How can a protein grip a surface crowded with negative charge? Carboxylates are comfortable in water, and a binder that covers them must repay the cost of displacing it. This site, on a flavodoxin-like domain-containing protein from Actinomycetota, posed that problem with an aspartate-rich loop and helices bearing glutamates among nonpolar side chains.

Target: MARLLIVHHTVSPATRQLLEAVLEGARDDDIEGVEVRAEAALSATASDLLGADAVVLGTPANIGYMSGALKVFFDTVFYPAQGATEGLPYALYVHGDDDASGAVRSVESIAKGMGWRRHRPPVTVTGRPAARDREACWELGAVTALAALERA

Starting nanobody: EVQLVESGGGLVQPGGSLRLSCAASGFTFSVYRMGWFRQAPGQEREFVAWISGRTGKTYYSDSAKGRFTISRDNAKNTVYLQMNSLKPEDTGVYFCAKGPRRPRYPELYISWGQGTQVTVSS

This is the structural model for those sequences.
């Protein structure tokens, strides 16, 4: 059984809609053999990460950066996961008011330092999520669940 | 940008065969369910068949079962509908659709092709 870990900071109706779309895609019944675990960024552990075959990260864009909660997750797992997560496929979705680029750069910089592999381009959403934004997150969940299956 | 382009329609005598193709681009084809629908003049769009993205599961309407075969080639981003033993009531515009969730309901599909005309007449 492959495992997809979703580490998310969900603080608004917008971030909840994106998380729910990711979960629906990852848990689509056309995808078999993947266990999907969603953990709030402040609750996710190094054990959760070390058990994962792929990761989806979700964050609001806060003052040009990832959320503090997601940063806490990285701080928590950085040393315990050192050398153990090379090549781990990850994907990212970000919600912001008008510019998500700083949040994307901050996450990608740390993920690169951890040796993780960006599986798909990040999904960035500004304002109220439209149907196409929710579909992009659905697809992100589905393709990253398949990446977990391939790695396992 | 999502694009779906149907081809292969035409005029055929009853009992004949046609193979429809739908070339897809602008999305991750292999994770999406794909469907074929048809619409006769003055009628609502009617479900014909769908195929899952990964597992290859298929489902057919009662009118299509036994005569039509849906298939896909994920390497070519193409879905096909092989139509055999065609009847005049199969006449209509055939549409390819990208469907992530409930594949039998046309209102839940979010992207459609332009359609290809199939005419079955004696």
């Amino acid at each position: 059984m492959a495992r997809l870990l979703i580490v998310h900071h969900t603080v608004s109706p917008a971030t909840r809609q994106l998380l729910e779309a990711v979960l629906e895609g990852a848990r689509d019944d056309d995808i078999e053999g993947v266990e999907v675990r969603a953990e709030a960024a402040l609750s996710a552990t190094a054990s959760d990460l070390l058990g994962a075959d792929a990761v989806v990260l979700g964050t609001p864009a806060n003052i040009g950066y990832m959320s503090g909660a997601l940063k806490v997750f990285f701080d928590t797992v950085f040393y315990p996961a050192q050398g153990a997560t090379e090549g781990l496929p990850y994907a990212l979705y970000v919600h912001g008011d008008d510019d998500a680029s700083g949040a994307v750069r901050s996450v990608e910089s740390i993920a690169k330092g951890m040796g993780w592999r960006r599986h798909r381009p990040p999904v960035t959403v500004t304002g109220r999520p439209a149907a196409r934004d929710r579909e992009a997150c659905w697809e992100l969940g589905a393709v990253t669940a398949l990446a977990a299956l391939e790695r396992a | 940008e999502v694009q779906l382009v149907e081809s292969g329609g035409g005029l055929v005598q009853p009992g004949g065969s046609l193979r429809l193709s739908c070339a897809a681009s602008g999305f991750t084809f292999s994770v999406y369910r794909m469907g074929w629908f048809r619409q006769a003049p003055g009628q609502e769009r009617e479900f014909v068949a769908w195929i899952s993205g990964r597992t290859g599961k298929t489902y057919y309407s009662d009118s299509a079962k036994g005569r039509f075969t849906i298939s896909r080639d994920n390497a070519k981003n193409t879905v096909y509908l092989q139509m055999n033993s065609l009847k005049p009531e199969d006449t209509g515009v055939y549409f390819c659709a990208k469907g992530p969730r409930r594949p039998r309901y046309p209102e839940l599909y979010i992207s459609w092709g332009q359609g290809t005309q199939v005419t079955v007449s004696s």

All structures and binding outcomes here were computed, not measured. Numbering ran sequentially along each chain. Each round edited the parent, the best binder so far.

## Round 1: position 32

The edit p.Tyr32Leu replaced a CDR1 tyrosine that hydrogen-bonded to target Glu135 and Glu139 and lay against both and Trp138. It was predicted to lower affinity and was dropped. No reliable pose emerged, suggesting that the ring, its hydroxyl or both mattered.

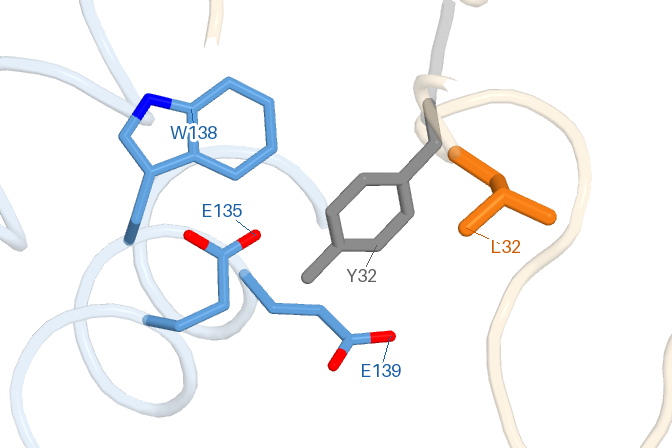
Binder p.Tyr32Leu, old side chain gray and new orange, with target Glu135, Trp138 and Glu139 in blue. Dashes in these pictures mark polar contacts in a single prediction; the text goes by what most predictions agree on, which may be fewer bonds.

## Round 2: positions 54 and 55

In CDR2, p.Arg54Ile/p.Thr55Ser changed two residues hydrogen-bonded to target Asp30; the arginine also touched target Leu146. With these edits, predicted engagement was enhanced, and both were kept. The hydrogen bonds persisted, and isoleucine met target Asp30, Ile31 and Leu146. Better nonpolar packing was plausible, though neither edit was isolated.

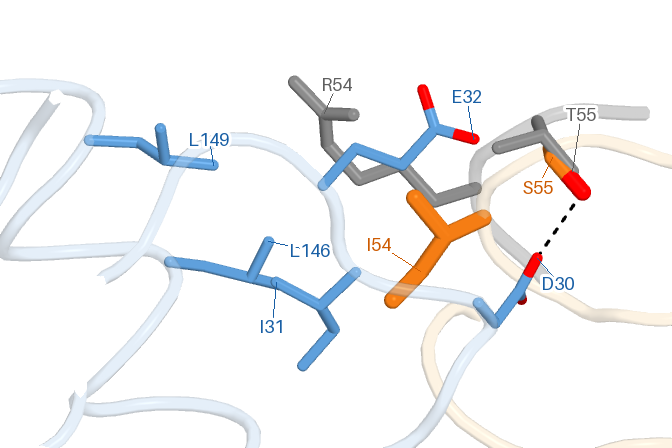
Binder p.Arg54Ile/p.Thr55Ser with target Asp30, Ile31 and Leu146.

## Round 3: positions 54, 55 and 57

Next, p.Ile54Val/p.Ser55Pro/p.Lys57Ala altered the same pair and a lysine that grazed target Glu32. Modelled binding was far looser, and the parent stayed. The variant could not be placed confidently. Proline lacks both an amide hydrogen and a hydroxyl, so it may have broken the bonds to target Asp30.

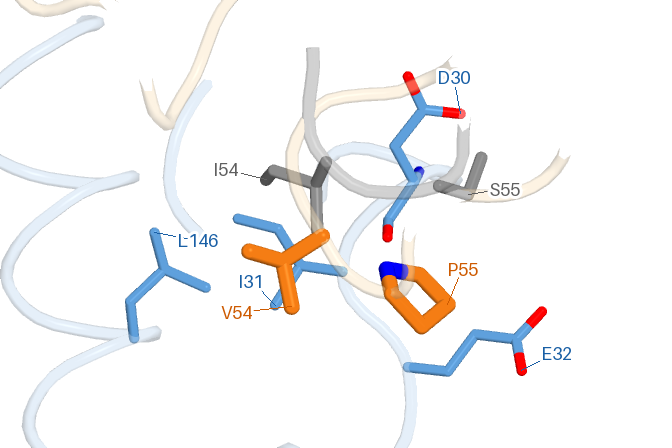
Binder p.Ile54Val/p.Ser55Pro with target Asp30, Ile31, Glu32 and Leu146.

## Round 4: positions 32 and 53

The pair p.Tyr32Glu/p.Gly53Asp replaced the tyrosine on the target helix and a glycine whose backbone bonded to target Asp30. The computed verdict was strongly destabilizing for binding, and both were discarded. No dependable pose remained, perhaps because the new carboxylates faced acidic partners.

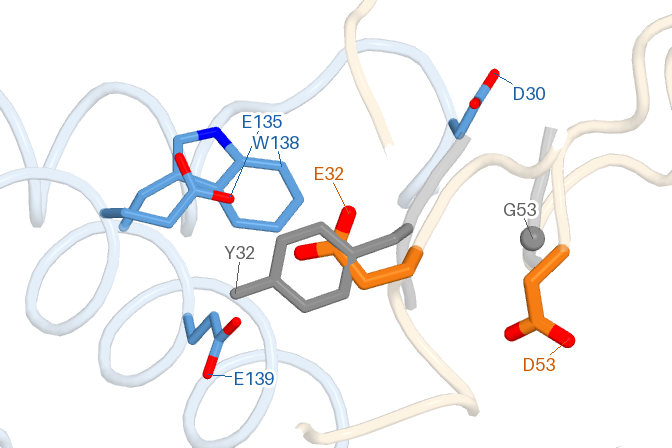
Binder p.Tyr32Glu/p.Gly53Asp with target Asp30, Glu135, Trp138 and Glu139.

## Round 5: positions 28 and 33

Before p.Thr28Ser/p.Arg33Lys, the threonine hydrogen-bonded to target Glu139 and the arginine formed salt bridges with target Asp28 and Asp29. The edits made for a far worse predicted binder, without a clear pose, and were dropped. Lysine kept the charge but possibly could not span two aspartates as arginine had; serine may also have contributed.

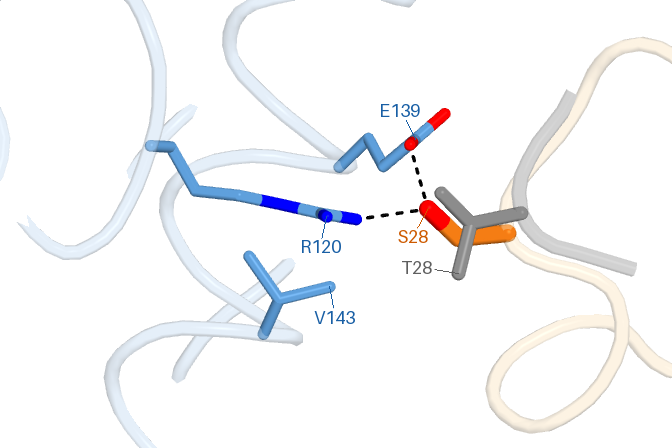
Binder p.Thr28Ser with target Arg120, Glu139 and Val143.

## Round 6: position 54

The edit p.Ile54Glu replaced the isoleucine resting against target Asp30, Ile31 and Leu146. It seemed highly unfavorable to predicted binding, so isoleucine stayed. The pose became uncertain, probably because a carboxylate suited neither the nonpolar patch nor the neighboring aspartate.

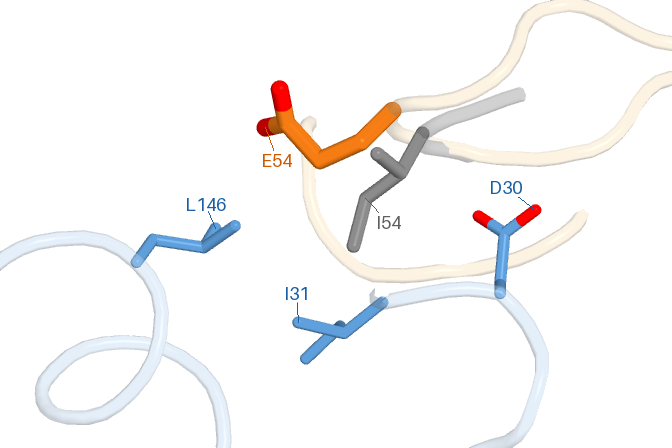
Binder p.Ile54Glu with target Asp30, Ile31 and Leu146.

## Round 7: positions 33 and 53

With p.Arg33Leu/p.Gly53Gln, the arginine bridging target Asp28 and Asp29 and the glycine bonded to target Asp30 both changed. The variant was predicted to lower affinity sharply and was set aside. It had no trustworthy pose; lost charge pairing and crowding were both possible causes.

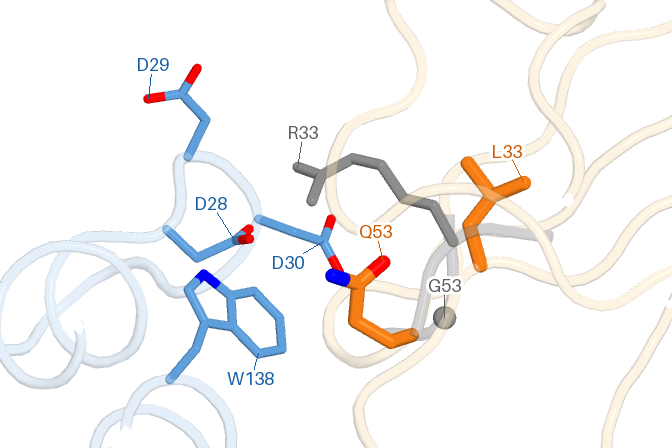
Binder p.Arg33Leu/p.Gly53Gln with target Asp28, Asp29 and Asp30.

## Round 8: positions 33 and 53

The edits p.Arg33His/p.Gly53Pro replaced the same two partners of the target's aspartate loop. Expected engagement was severely impaired, and neither was kept. No convincing pose appeared. Histidine is mostly neutral, and proline may have distorted the CDR2 backbone.

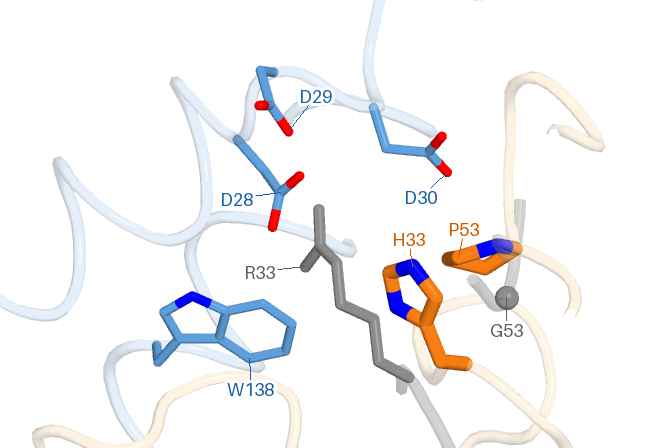
Binder p.Arg33His/p.Gly53Pro with target Asp28, Asp29 and Asp30.

## Round 9: position 33

Alone, p.Arg33His replaced the partner of target Asp28 and Asp29. Predicted binding was far looser, with no settled pose, and the parent stayed. This edit therefore sufficed for a large loss, probably by removing the salt bridges.

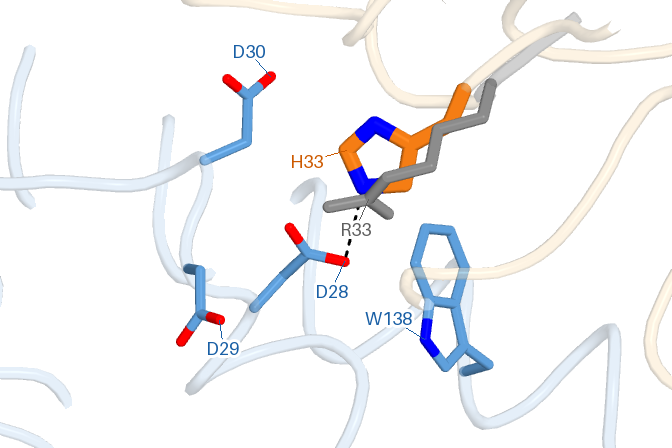
Binder p.Arg33His with target Asp28, Asp29, Asp30 and Trp138.

## Round 10: positions 102 and 108

In CDR3, p.Arg102Ser/p.Leu108Glu changed two residues lacking persistent target contact. The computed verdict was stabilizing for binding, and both were carried forward. Neither new residue made steady contact, although binder Val31 gained packing against target Trp138. The edited residues' contacts did not explain the gain.

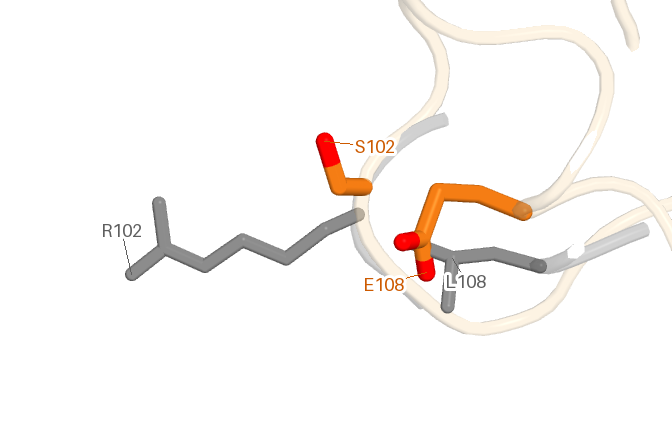
Binder p.Arg102Ser/p.Leu108Glu, with no target residue near enough to draw.

## Round 11: positions 28 and 33

The pair p.Thr28Val/p.Arg33Thr replaced the bridging arginine and a threonine that bonded to target Glu139 and touched it and Val143. It made for a worse predicted binder and was dropped. Valine kept the packing without the hydrogen bond, while binder Thr33 made no lasting contact. Either polar loss could have mattered, though here a pose survived without the arginine.

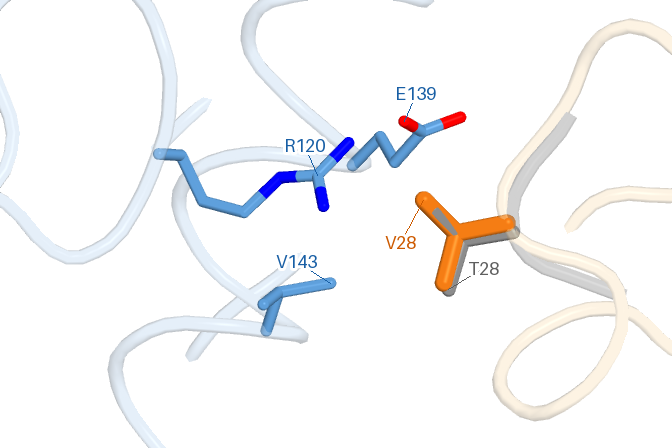
Binder p.Thr28Val with target Arg120, Glu139 and Val143.

## Round 12: positions 54, 55 and 102

The edits p.Ile54Arg/p.Ser55Thr/p.Ser102Arg restored starting residues at two positions bonded to target Asp30 and one without steady contact. They seemed unfavorable to modelled binding and were not kept. Binder Arg102 only brushed target Asp29, and Arg54 lacked isoleucine's contact with target Ile31, again suggesting that this packing helped.

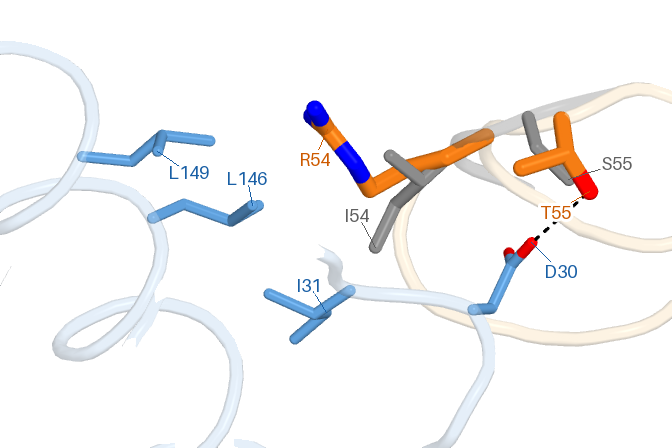
Binder p.Ile54Arg/p.Ser55Thr with target Asp30, Ile31 and Leu146.

## Round 13: positions 28 and 32

Both residues changed by p.Thr28Met/p.Tyr32Phe had hydrogen-bonded to target Glu139, the tyrosine also to Glu135. The variant was predicted to lower affinity, and the parent stayed. Packing persisted and methionine made a backbone bond to target Glu139, but the side-chain hydrogen bonds vanished, suggesting that one or both hydroxyls helped.

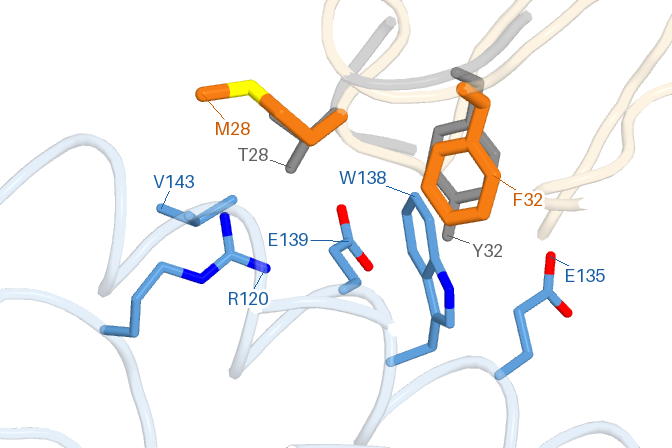
Binder p.Thr28Met/p.Tyr32Phe with target Glu135, Trp138, Glu139 and Val143.

## Round 14: positions 31, 32 and 33

The triple p.Val31His/p.Tyr32Asn/p.Arg33Lys changed a valine touching target Trp138 and Ala142, plus the helix-binding tyrosine and the bridging arginine. Predicted engagement was greatly impaired, and all were discarded. No reliable pose remained, perhaps because contacts with the target's helix and loop were disturbed together.

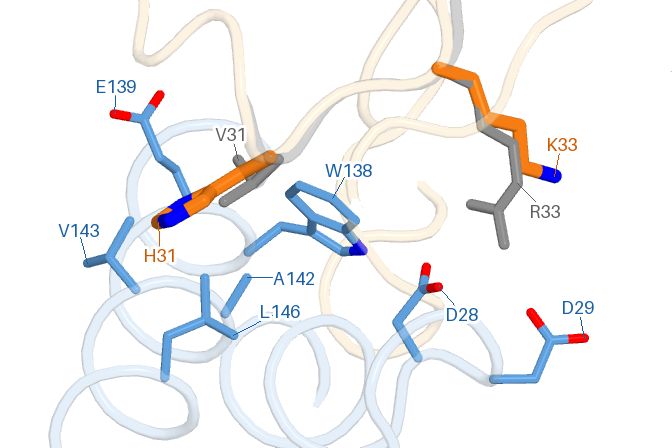
Binder p.Val31His/p.Arg33Lys, overlaid on the parent's pose, with target Asp28, Asp29, Trp138 and Ala142.

## Round 15: positions 31, 53 and 110

Before p.Val31Thr/p.Gly53His/p.Ile110Leu, the valine touched target Trp138 and Ala142, the glycine bonded to target Asp30, and the isoleucine leaned on target Glu135. Computed binding was far looser, with no secure pose, and the parent stayed. Crowding by histidine was one possible cause, not separable from the other edits.

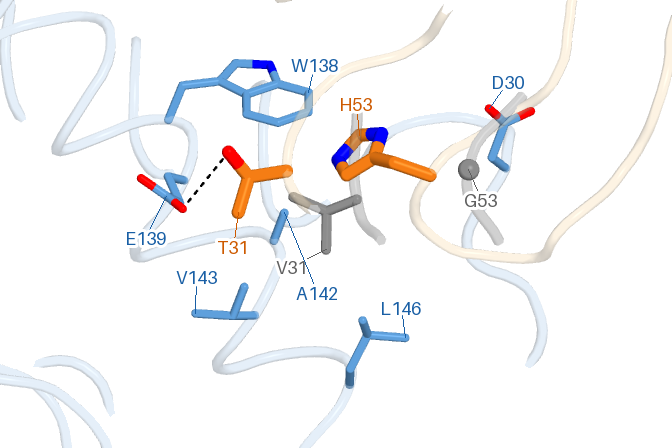
Binder p.Val31Thr/p.Gly53His with target Asp30, Trp138 and Ala142.

## Round 16: position 30

The edit p.Ser30Ile replaced a CDR1 serine without steady target contact. The predicted verdict was stabilizing for binding, and it was kept. Isoleucine just reached target Leu146, while binder Tyr32 stopped packing against target Glu135. Extra nonpolar cover may have helped, but so light a contact explained little.

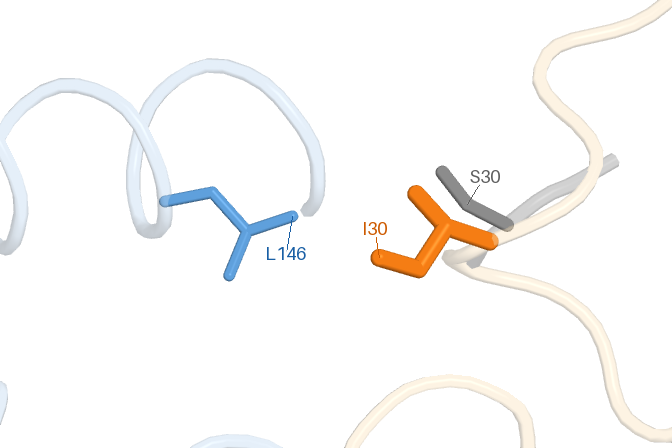
Binder p.Ser30Ile with target Leu146.

## Round 17: positions 54, 98 and 100

The edits p.Ile54Leu/p.Lys98Arg/p.Pro100Leu changed the isoleucine against target Asp30, Ile31 and Leu146, a lysine salt-bridged to target Glu135, and a proline on target Trp138. They made for a better predicted binder and were kept. Each position retained its partners, while binder Tyr32 lost its hydrogen bond to target Glu135. A closer fit was possible, but the contacts singled out no cause.

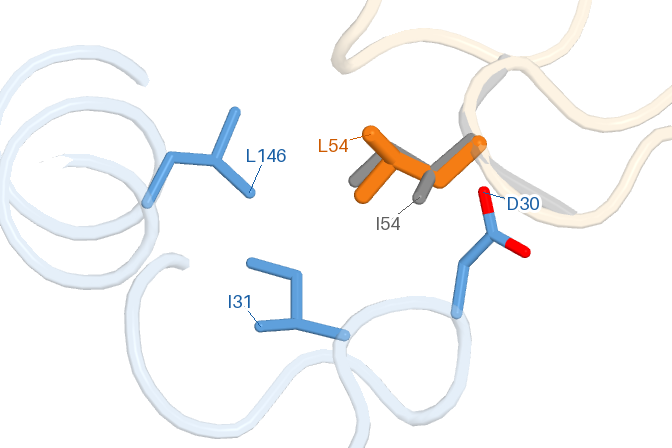
Binder p.Ile54Leu with target Asp30, Ile31 and Leu146.

## What the predictions favored

Round 17 gave the best design, predicted to bind far better than the start. It carried p.Ser30Ile/p.Arg54Leu/p.Thr55Ser/p.Lys98Arg/p.Pro100Leu/p.Arg102Ser/p.Leu108Glu.

Final nanobody: EVQLVESGGGLVQPGGSLRLSCAASGFTFIVYRMGWFRQAPGQEREFVAWISGLSGKTYYSDSAKGRFTISRDNAKNTVYLQMNSLKPEDTGVYFCARGLRSPRYPEEYISWGQGTQVTVSS

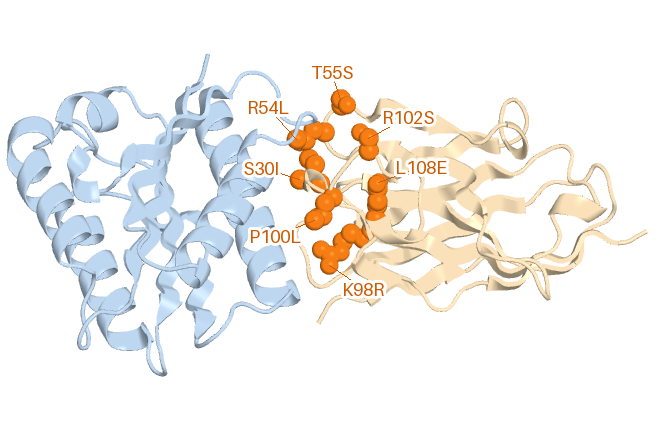
The final complex, target pale blue and binder pale orange, with side chains differing from the start as orange spheres.

At the acidic loop, the predictions favored binder Arg33 bridging target Asp28 and Asp29, with binder Ser52, Ser55 and the backbone of residues 53 to 55 bonding to target Asp30. The better designs had isoleucine or leucine at binder position 54, against target Ile31 and Leu146, and isoleucine at position 30.

Along the helix, they favored hydroxyls on binder Thr28 and Tyr32 for target Glu139. Binder Val31, Tyr32 and Leu100 covered target Trp138, while a cation at binder position 98 and nonpolar Ile110 met target Glu135.

The predictions argued against replacing binder Arg33 or Tyr32 and against placing carboxylates beside the target's own. From combined edits only, they also discouraged proline in this stretch of CDR2 and anything larger than glycine at binder position 53.